User: The target is profilin from Caulochytrium protostelioides.

Target sequence: MNDLLNEGLLATKNIRHAAIVRRKDGAVKVMSPGNPFASKDFKMIEETFALADKTTPPTCGEPGFRFNDSKYTLVRCDDESIYAKNGKAGVVVTKTPQFYVAATYTTSMHASIAVEAVEKLSDYLRTKAAKSGS

Starting nanobody, numbered sequentially along the chain: QVQLVESGGGLVQAGGSLRLSCAASGYTSSIAWMGWYRQAPGKERELVAGIKSLGSSTYYADSVKGRFTISRDNAKNTVYLQMNSLKPEDTAVYYCAAELFADLDKLYWGQGTQVTVSS

Here is the predicted structure of the unmutated complex.
């Protein structure tokens, strides 16, 4: 789990903070050093995905997405992914069967690299979960 | 520049089927999402269906659920919309749209293909 976060996410140099969080109970399996991820962030993720099941993408917007004590505007939310931005900075959260993968990026980072890296890691985790289920 | 070319529109009787195709080309390095919008005369453009390039997530408007199916051929960078049990209310210009990882708050648009469903 720690190698996945380091090699898949932090090594891109385009992610400020990252966490892999168990969906069942919100347990942080691994996170970047100094990551302020807290239980309120887990609740925000859960509530946002619950709205995505009830609304049409990209119907994200108000009330926004508060994460790591910052407020973001939702750009996209669907049953697998949340993208939110504040100017050039942002946050991406993806959902897999067992985990959320969450990452933030700053204004000096490339959002496309950060978002794609998180999505690729989540696809890897979904593939791994599917093999375990067989 | 990303270019999106729709095909497969036409005239069909109610209850019939059509299959729309949208091929992406140009300097696309990473497409994050592709989808179909439609716009009937005097109406606003509405999202009909969408599909992500990574993962399995799809989206359908309530008005088309169970009748329309979106799919993707990654080898051809092409997305398809299978439209079954068509109704006169489905009459519209259908537009392909794409979102790139490089620009997540911008959609690229095709020129549209007309679908007309006669009663």
């Amino acid at each position: 789990m720690n190698d996945l976060l380091n090699e898949g996410l932090l090594a891109t140099k385009n992610i400020r903070h990252a966490a892999i969080v168990r969906r069942k109970d919100g347990a942080v399996k691994v996170m970047s050093p100094g990551n302020p991820f807290a239980s309120k962030d887990f609740k925000m993720i859960e509530e946002t995905f619950a709205l995505a099941d009830k609304t049409t993408p990209p119907t994200c917007g108000e009330p926004g997405f508060r994460f790591n004590d910052s407020k973001y505007t939702l750009v996209r939310c669907d049953d697998e992914s949340i993208y939110a931005k504040n100017g050039k900075a942002g946050v991406v959260v993806t959902k897999t069967p067992q985990f959320y993968v969450a990452a933030t990026y700053t204004t000096s980072m490339h959002a496309s690299i950060a978002v794609e890296a998180v999505e690729k890691l989540s696809d890897y985790l979904r593939t791994k979960a599917a093999k375990s289920g067989s | 520049q990303v270019q999106l070319v729709e095909s497969g529109g036409g005239l069909v009787q109610a209850g019939g089927s059509l299959r729309l195709s949208c091929a992406a080309s140009g300097y696309t390095s990473s497409i994050a999402w592709m989808g179909w919008y439609r716009q009937a005369p005097g109406k606003e453009r509405e999202l009909v269906a969408g599909i992500k390039s990574l993962g399995s997530s799809t989206y359908y408007a309530d008005s088309v659920k169970g009748r329309f199916t979106i799919s993707r051929d990654n080898a051809k960078n092409t997305v398809y919309l299978q439209m079954n049990s068509l109704k006169p209310e489905d009459t519209a210009v259908y537009y392909c749209a794409a979102e790139l990882f490089a620009d997540l708050d911008k959609l690229y648009w095709g020129q549209g293909t007309q679908v007309t469903v006669s009663s």

Expert: All structures and outcomes here are predictions, with no binding measurements behind them.

User: The first round changes binder Tyr59 to Val in CDR2. The tyrosine rests against the target's Thr56 and Pro57. What happens?

Expert: Predicted affinity is essentially unchanged, so the starting sequence remains the working design. Valine reaches only Pro57, which suggests that the contact with target Thr56 is worth little.

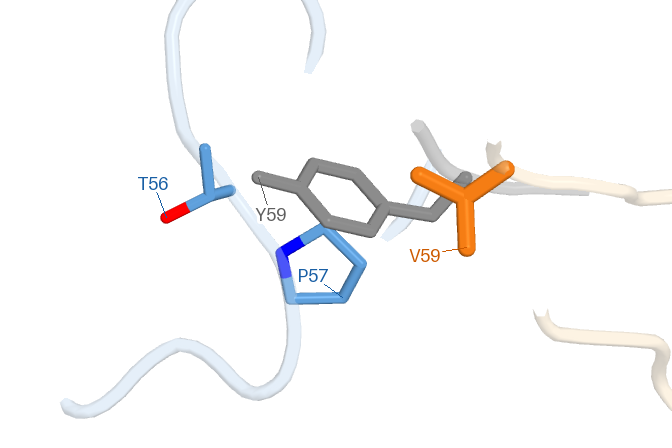
Tyr59 to Val beside target Thr56 and Pro57, with the old side chain gray, the new one orange and target residues blue. These views use one predicted model apiece and draw its polar contacts as dashes; only those that persist from model to model count as bonds in the text.

User: What about Leu54 to Phe in CDR2? The leucine lies against Glu119 and Lys120 on a target helix.

Expert: The modelled interface improves, and Phe54 enters the working design. The ring keeps both contacts and adds target Glu116 and Asp123. It probably covers more of the carbon-rich stems of these charged side chains, outweighing losses that include the salt bridge from binder Lys52 to Glu119.

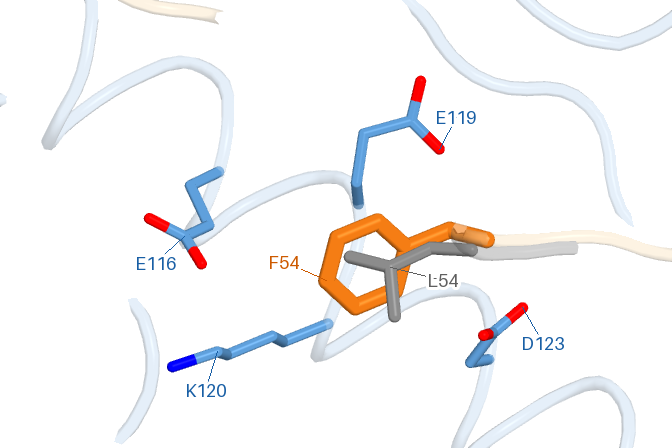
Leu54 to Phe, with target Glu116, Glu119, Lys120 and Asp123.

User: Binder Trp33 in CDR1 now only grazes target Arg76. How does Trp33 to Leu fare?

Expert: The two are about level by the score, and Trp33 stays. Leucine also just brushes Arg76, while binder Tyr59 gains a hydrogen bond to target Asp78. The large ring seems to add little to this interface.

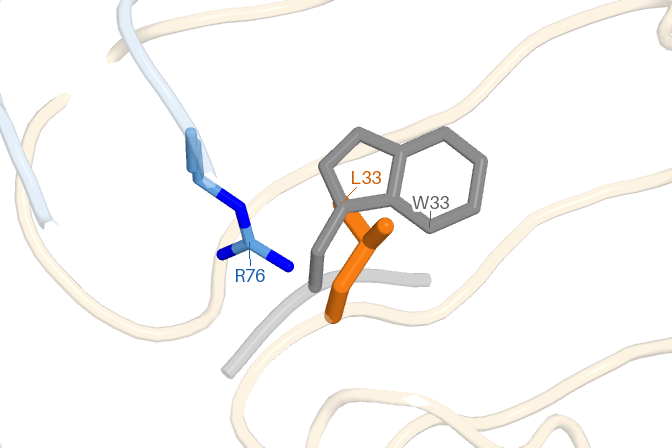
Trp33 to Leu, with target Arg76.

User: Next come Ala32 to Asn and Ser56 to Thr together. Binder Ala32 has no lasting contact, and Ser56 hydrogen-bonds to target Glu80 through backbone and side chain.

Expert: The pair is computed to be favorable, and both mutations are carried forward. Asn32 sits against target Tyr83 and hydrogen-bonds to it, binder Thr56 keeps the Glu80 bonds, and binder Leu104 regains contact with target Val115. The amide's new bond is a plausible cause, but this round cannot separate the two mutations.

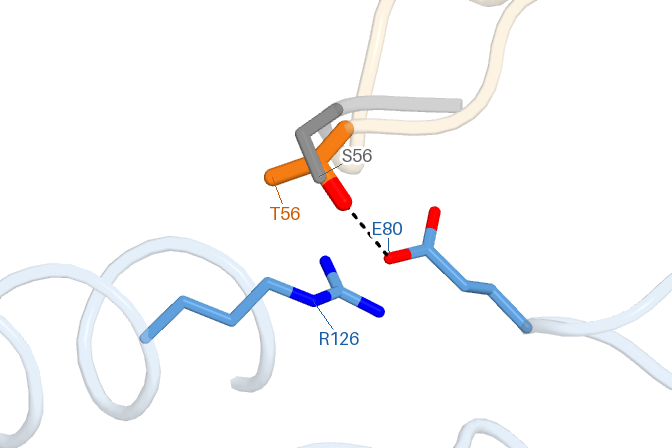
Ser56 to Thr, with target Glu80 and Arg126.

User: In CDR3, Phe101 contacts target Ser112, Val115, Glu116 and Glu119. What does Phe101 to Tyr do?

Expert: Predicted affinity is lower, so Phe101 remains. Tyrosine loses the Glu119 contact and binder Phe54 loses Glu116, although binder Lys52 gains bonds to target Tyr83 and Glu119. The added hydroxyl may be costly to bury against this helix.

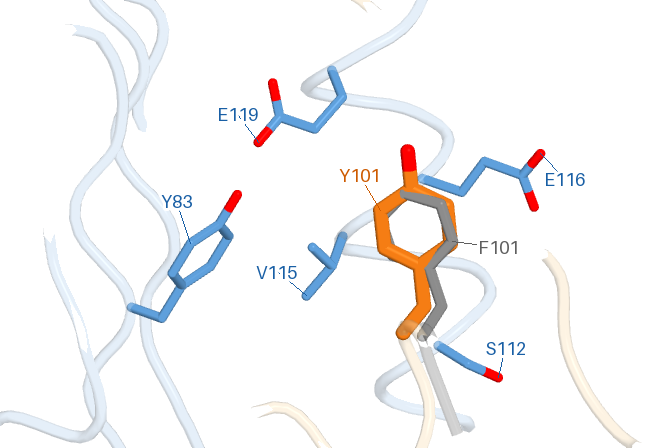
Phe101 to Tyr, with target Tyr83, Ser112, Val115, Glu116 and Glu119.

User: Glu99 in CDR3 forms a salt bridge with target Arg76. What follows from Glu99 to Ile?

Expert: This variant is far superior by the score and becomes the working design. Isoleucine lies against Arg76, on a target strand. Binder Asn32 now hydrogen-bonds to that arginine, and binder Asp105 meets target Val75. A salt bridge does not always repay the cost of stripping water from its charges. Here a nonpolar contact plus a neutral hydrogen bond may suit Arg76 better, and removing a negative charge may also help at so acidic a site.

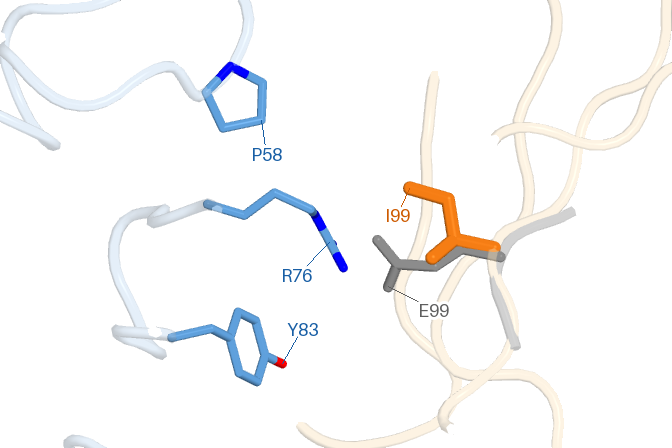
Glu99 to Ile, with target Pro58, Arg76 and Tyr83.

User: And Phe101 to Tyr with Ile99 in place? The phenylalanine still touches the same target helix residues.

Expert: The modelled interface deteriorates, and the working design keeps Phe101. This time tyrosine retains all those contacts, so they do not explain the loss. A penalty for burying the hydroxyl would fit both rounds.

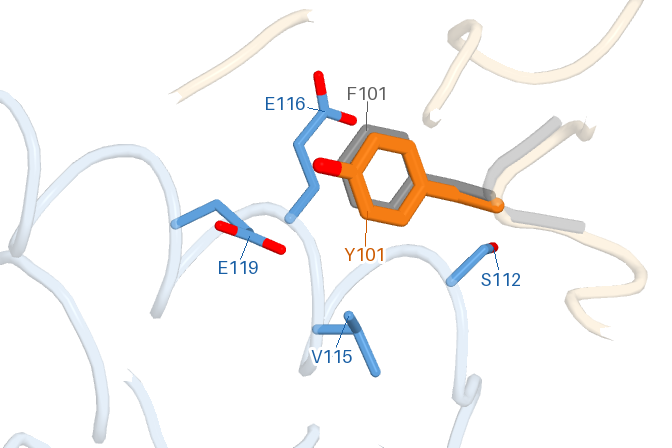
Phe101 to Tyr, with target Ser112, Val115, Glu116 and Glu119.

User: This round combines Asn32 to Arg with Ile99 to Glu. Binder Asn32 hydrogen-bonds to target Arg76 and Tyr83, and Ile99 leans on Arg76.

Expert: Predicted affinity is much lower, and neither mutation is kept. Glu99 restores its salt bridge. Arg32 pairs with target Asp78 and touches Tyr83, but gives up the amide's hydrogen bonds and puts positive charge near Arg76. Binder Lys52 also loses its bond to target Ser81. Undoing Ile99 could account for much of the drop, and charge repulsion may add to it.

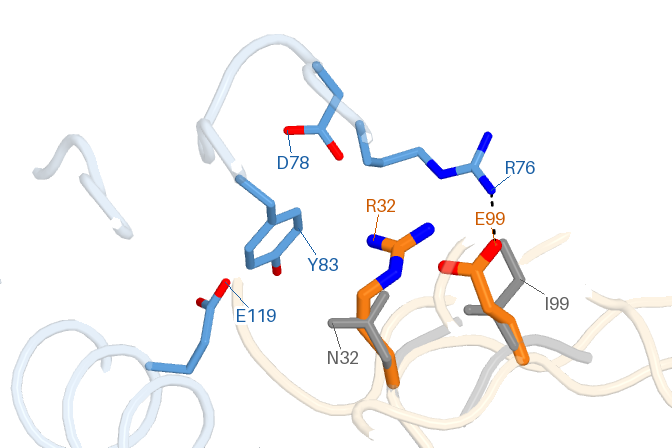
Asn32 to Arg and Ile99 to Glu, with target Arg76, Asp78, Tyr83 and Glu119.

User: What about Phe54 to Leu? The binder's ring currently spans target Glu116, Glu119, Lys120 and Asp123.

Expert: The reversal is computed to be unfavorable, so Phe54 stays. Leucine misses Glu116, and binder Ser57 loses its side-chain bond to target Glu80. New bonds from binder Lys52 to target Tyr83 and Glu119 do not compensate, which again points to the value of covering the helix broadly.

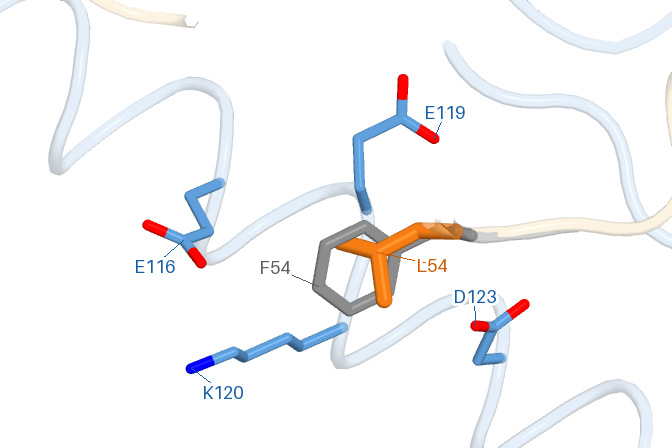
Phe54 to Leu, with target Glu116, Glu119, Lys120 and Asp123.

User: Ser57 in CDR2 hydrogen-bonds to Asp79 and Glu80 in a target loop. How does Ser57 to Phe compare?

Expert: It makes no appreciable difference by the score, and Ser57 is retained. The ring lies along target Asp78, Asp79 and Glu80, and the backbone bond to Glu80 survives. That packing, with added bonds from binder Lys52, may offset the lost hydroxyl bonds.

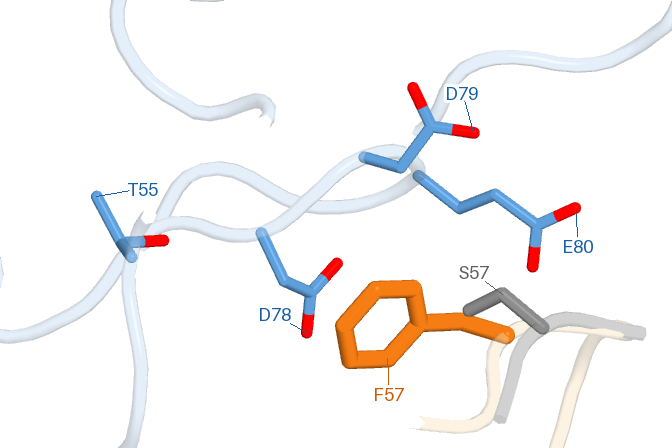
Ser57 to Phe, with target Thr55, Asp78, Asp79 and Glu80.

User: And Ser57 to His, replacing the same partner of target Asp79 and Glu80?

Expert: The mutation is computed to be neutral and is not adopted. Histidine touches target Asp78 and Asp79, hydrogen-bonds to Asp79 and keeps the backbone bond to Glu80. Serine, phenylalanine and histidine all share that backbone bond, which may explain the tolerance.

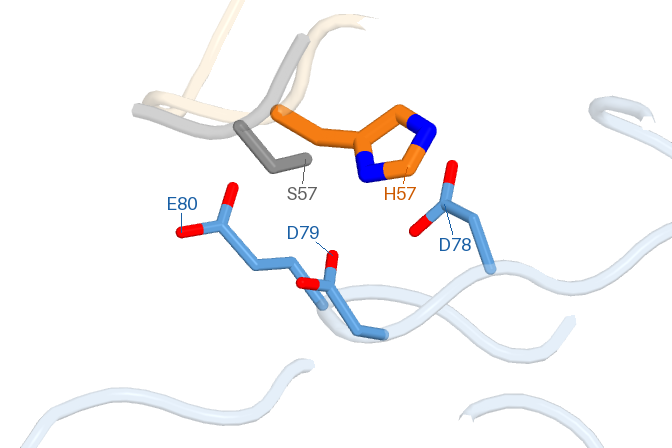
Ser57 to His, with target Asp78, Asp79 and Glu80.

User: Now the binder takes Phe54 to Leu with Thr56 to Ser. Phe54 covers the target helix from Glu116 to Asp123, and Thr56 bonds to target Glu80.

Expert: The combination is inferior by the score and is dropped. Ser56 keeps both Glu80 bonds, while Leu54 misses Glu116 and binder Ser57 loses its side-chain bond to Glu80. This resembles Phe54 to Leu alone, so the choice of serine or threonine probably matters less.

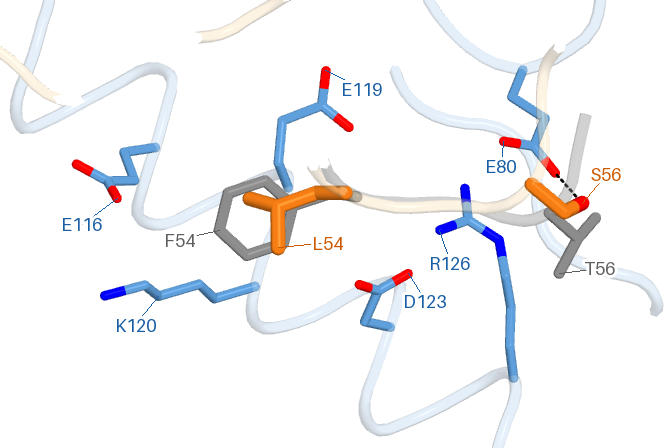
Phe54 to Leu and Thr56 to Ser, with target Glu80, Glu116, Glu119, Lys120, Asp123 and Arg126.

User: Binder Tyr59 rests on the target's Thr56. What does Tyr59 to Phe give?

Expert: Predicted affinity holds steady, and Tyr59 stays. Phenylalanine touches target Thr56 and Pro57, so the hydroxyl appears dispensable.

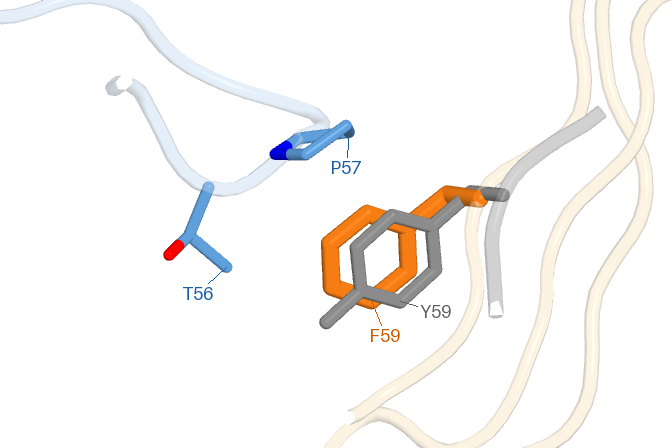
Tyr59 to Phe, with target Thr56 and Pro57.

User: What about Ala102 to Leu in CDR3, where alanine scarcely reaches target Ser112?

Expert: The modelled interface is about as good as before, and Ala102 remains. Leucine likewise only skims Ser112, so its extra bulk apparently finds nothing to fill.

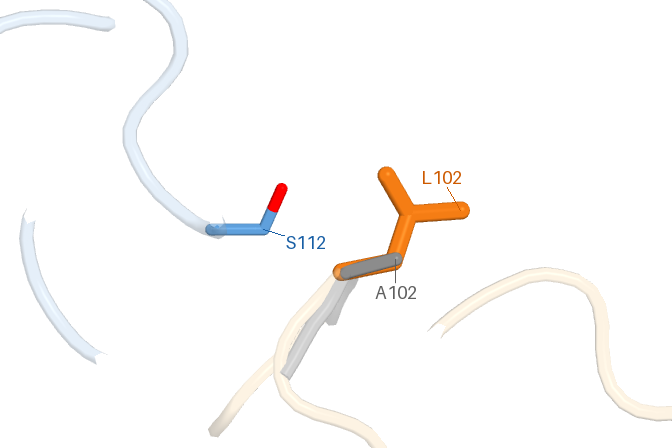
Ala102 to Leu, with target Ser112.

User: How does Gly55 to Phe with Tyr59 to Gln fare? The backbone of binder Gly55 hydrogen-bonds to target Asp123, and Tyr59 touches target Thr56.

Expert: The modelled interface deteriorates sharply, and both mutations are discarded. Phe55 contacts target Glu80, Thr94, Glu119, Ser122, Asp123 and Arg126, but the backbone bond is gone. Binder Thr56 loses its bonds to Glu80, binder Ser57 loses its bond to target Asp79, and Gln59 hardly reaches the target. The new ring plausibly wedges CDR2 away from its partners. Position 59 tolerates valine and phenylalanine, which casts suspicion on Phe55, though neither mutation is tested alone.

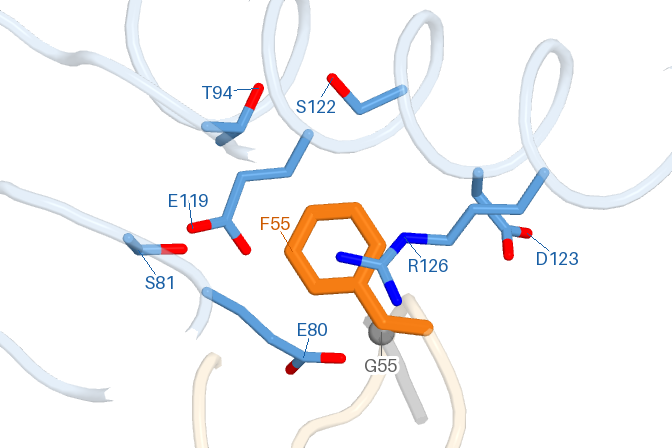
Gly55 to Phe, with target Glu80, Ser81, Thr94, Glu119, Ser122, Asp123 and Arg126.

User: Which design is best overall?

Expert: It is the working design carrying Ala32 to Asn, Leu54 to Phe, Ser56 to Thr and Glu99 to Ile. Its predicted affinity is far higher than the starting nanobody's, and its interface is modelled with confidence.

Final sequence: QVQLVESGGGLVQAGGSLRLSCAASGYTSSINWMGWYRQAPGKERELVAGIKSFGTSTYYADSVKGRFTISRDNAKNTVYLQMNSLKPEDTAVYYCAAILFADLDKLYWGQGTQVTVSS

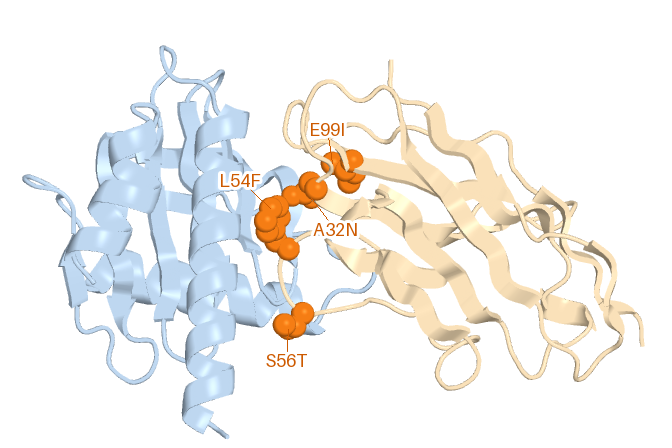
The whole final complex, with the target pale blue, the binder pale orange and the side chains that differ from the start as orange spheres.

User: What does this target want from a binder?

Expert: The predictions favor phenylalanine at binder positions 54 and 101, covering the target's helical face from Ser112 to Asp123. At target Arg76 they favor nonpolar Ile99, alongside a neutral Asn32 that bonds to Arg76 and Tyr83. They also favor keeping the CDR2 polar network: Lys52 to target Asp78 and Ser81, Gly55 to Asp123, and a small hydroxyl residue at 56 to Glu80. Binder positions 33, 57, 59 and 102 accept the single mutations tried, without gain.

The predictions disfavor leucine at 54, tyrosine at 101 and glutamate at 99, despite its salt bridge. Arginine at 32 and bulk at 55 also look risky, though each appears only in a paired mutation.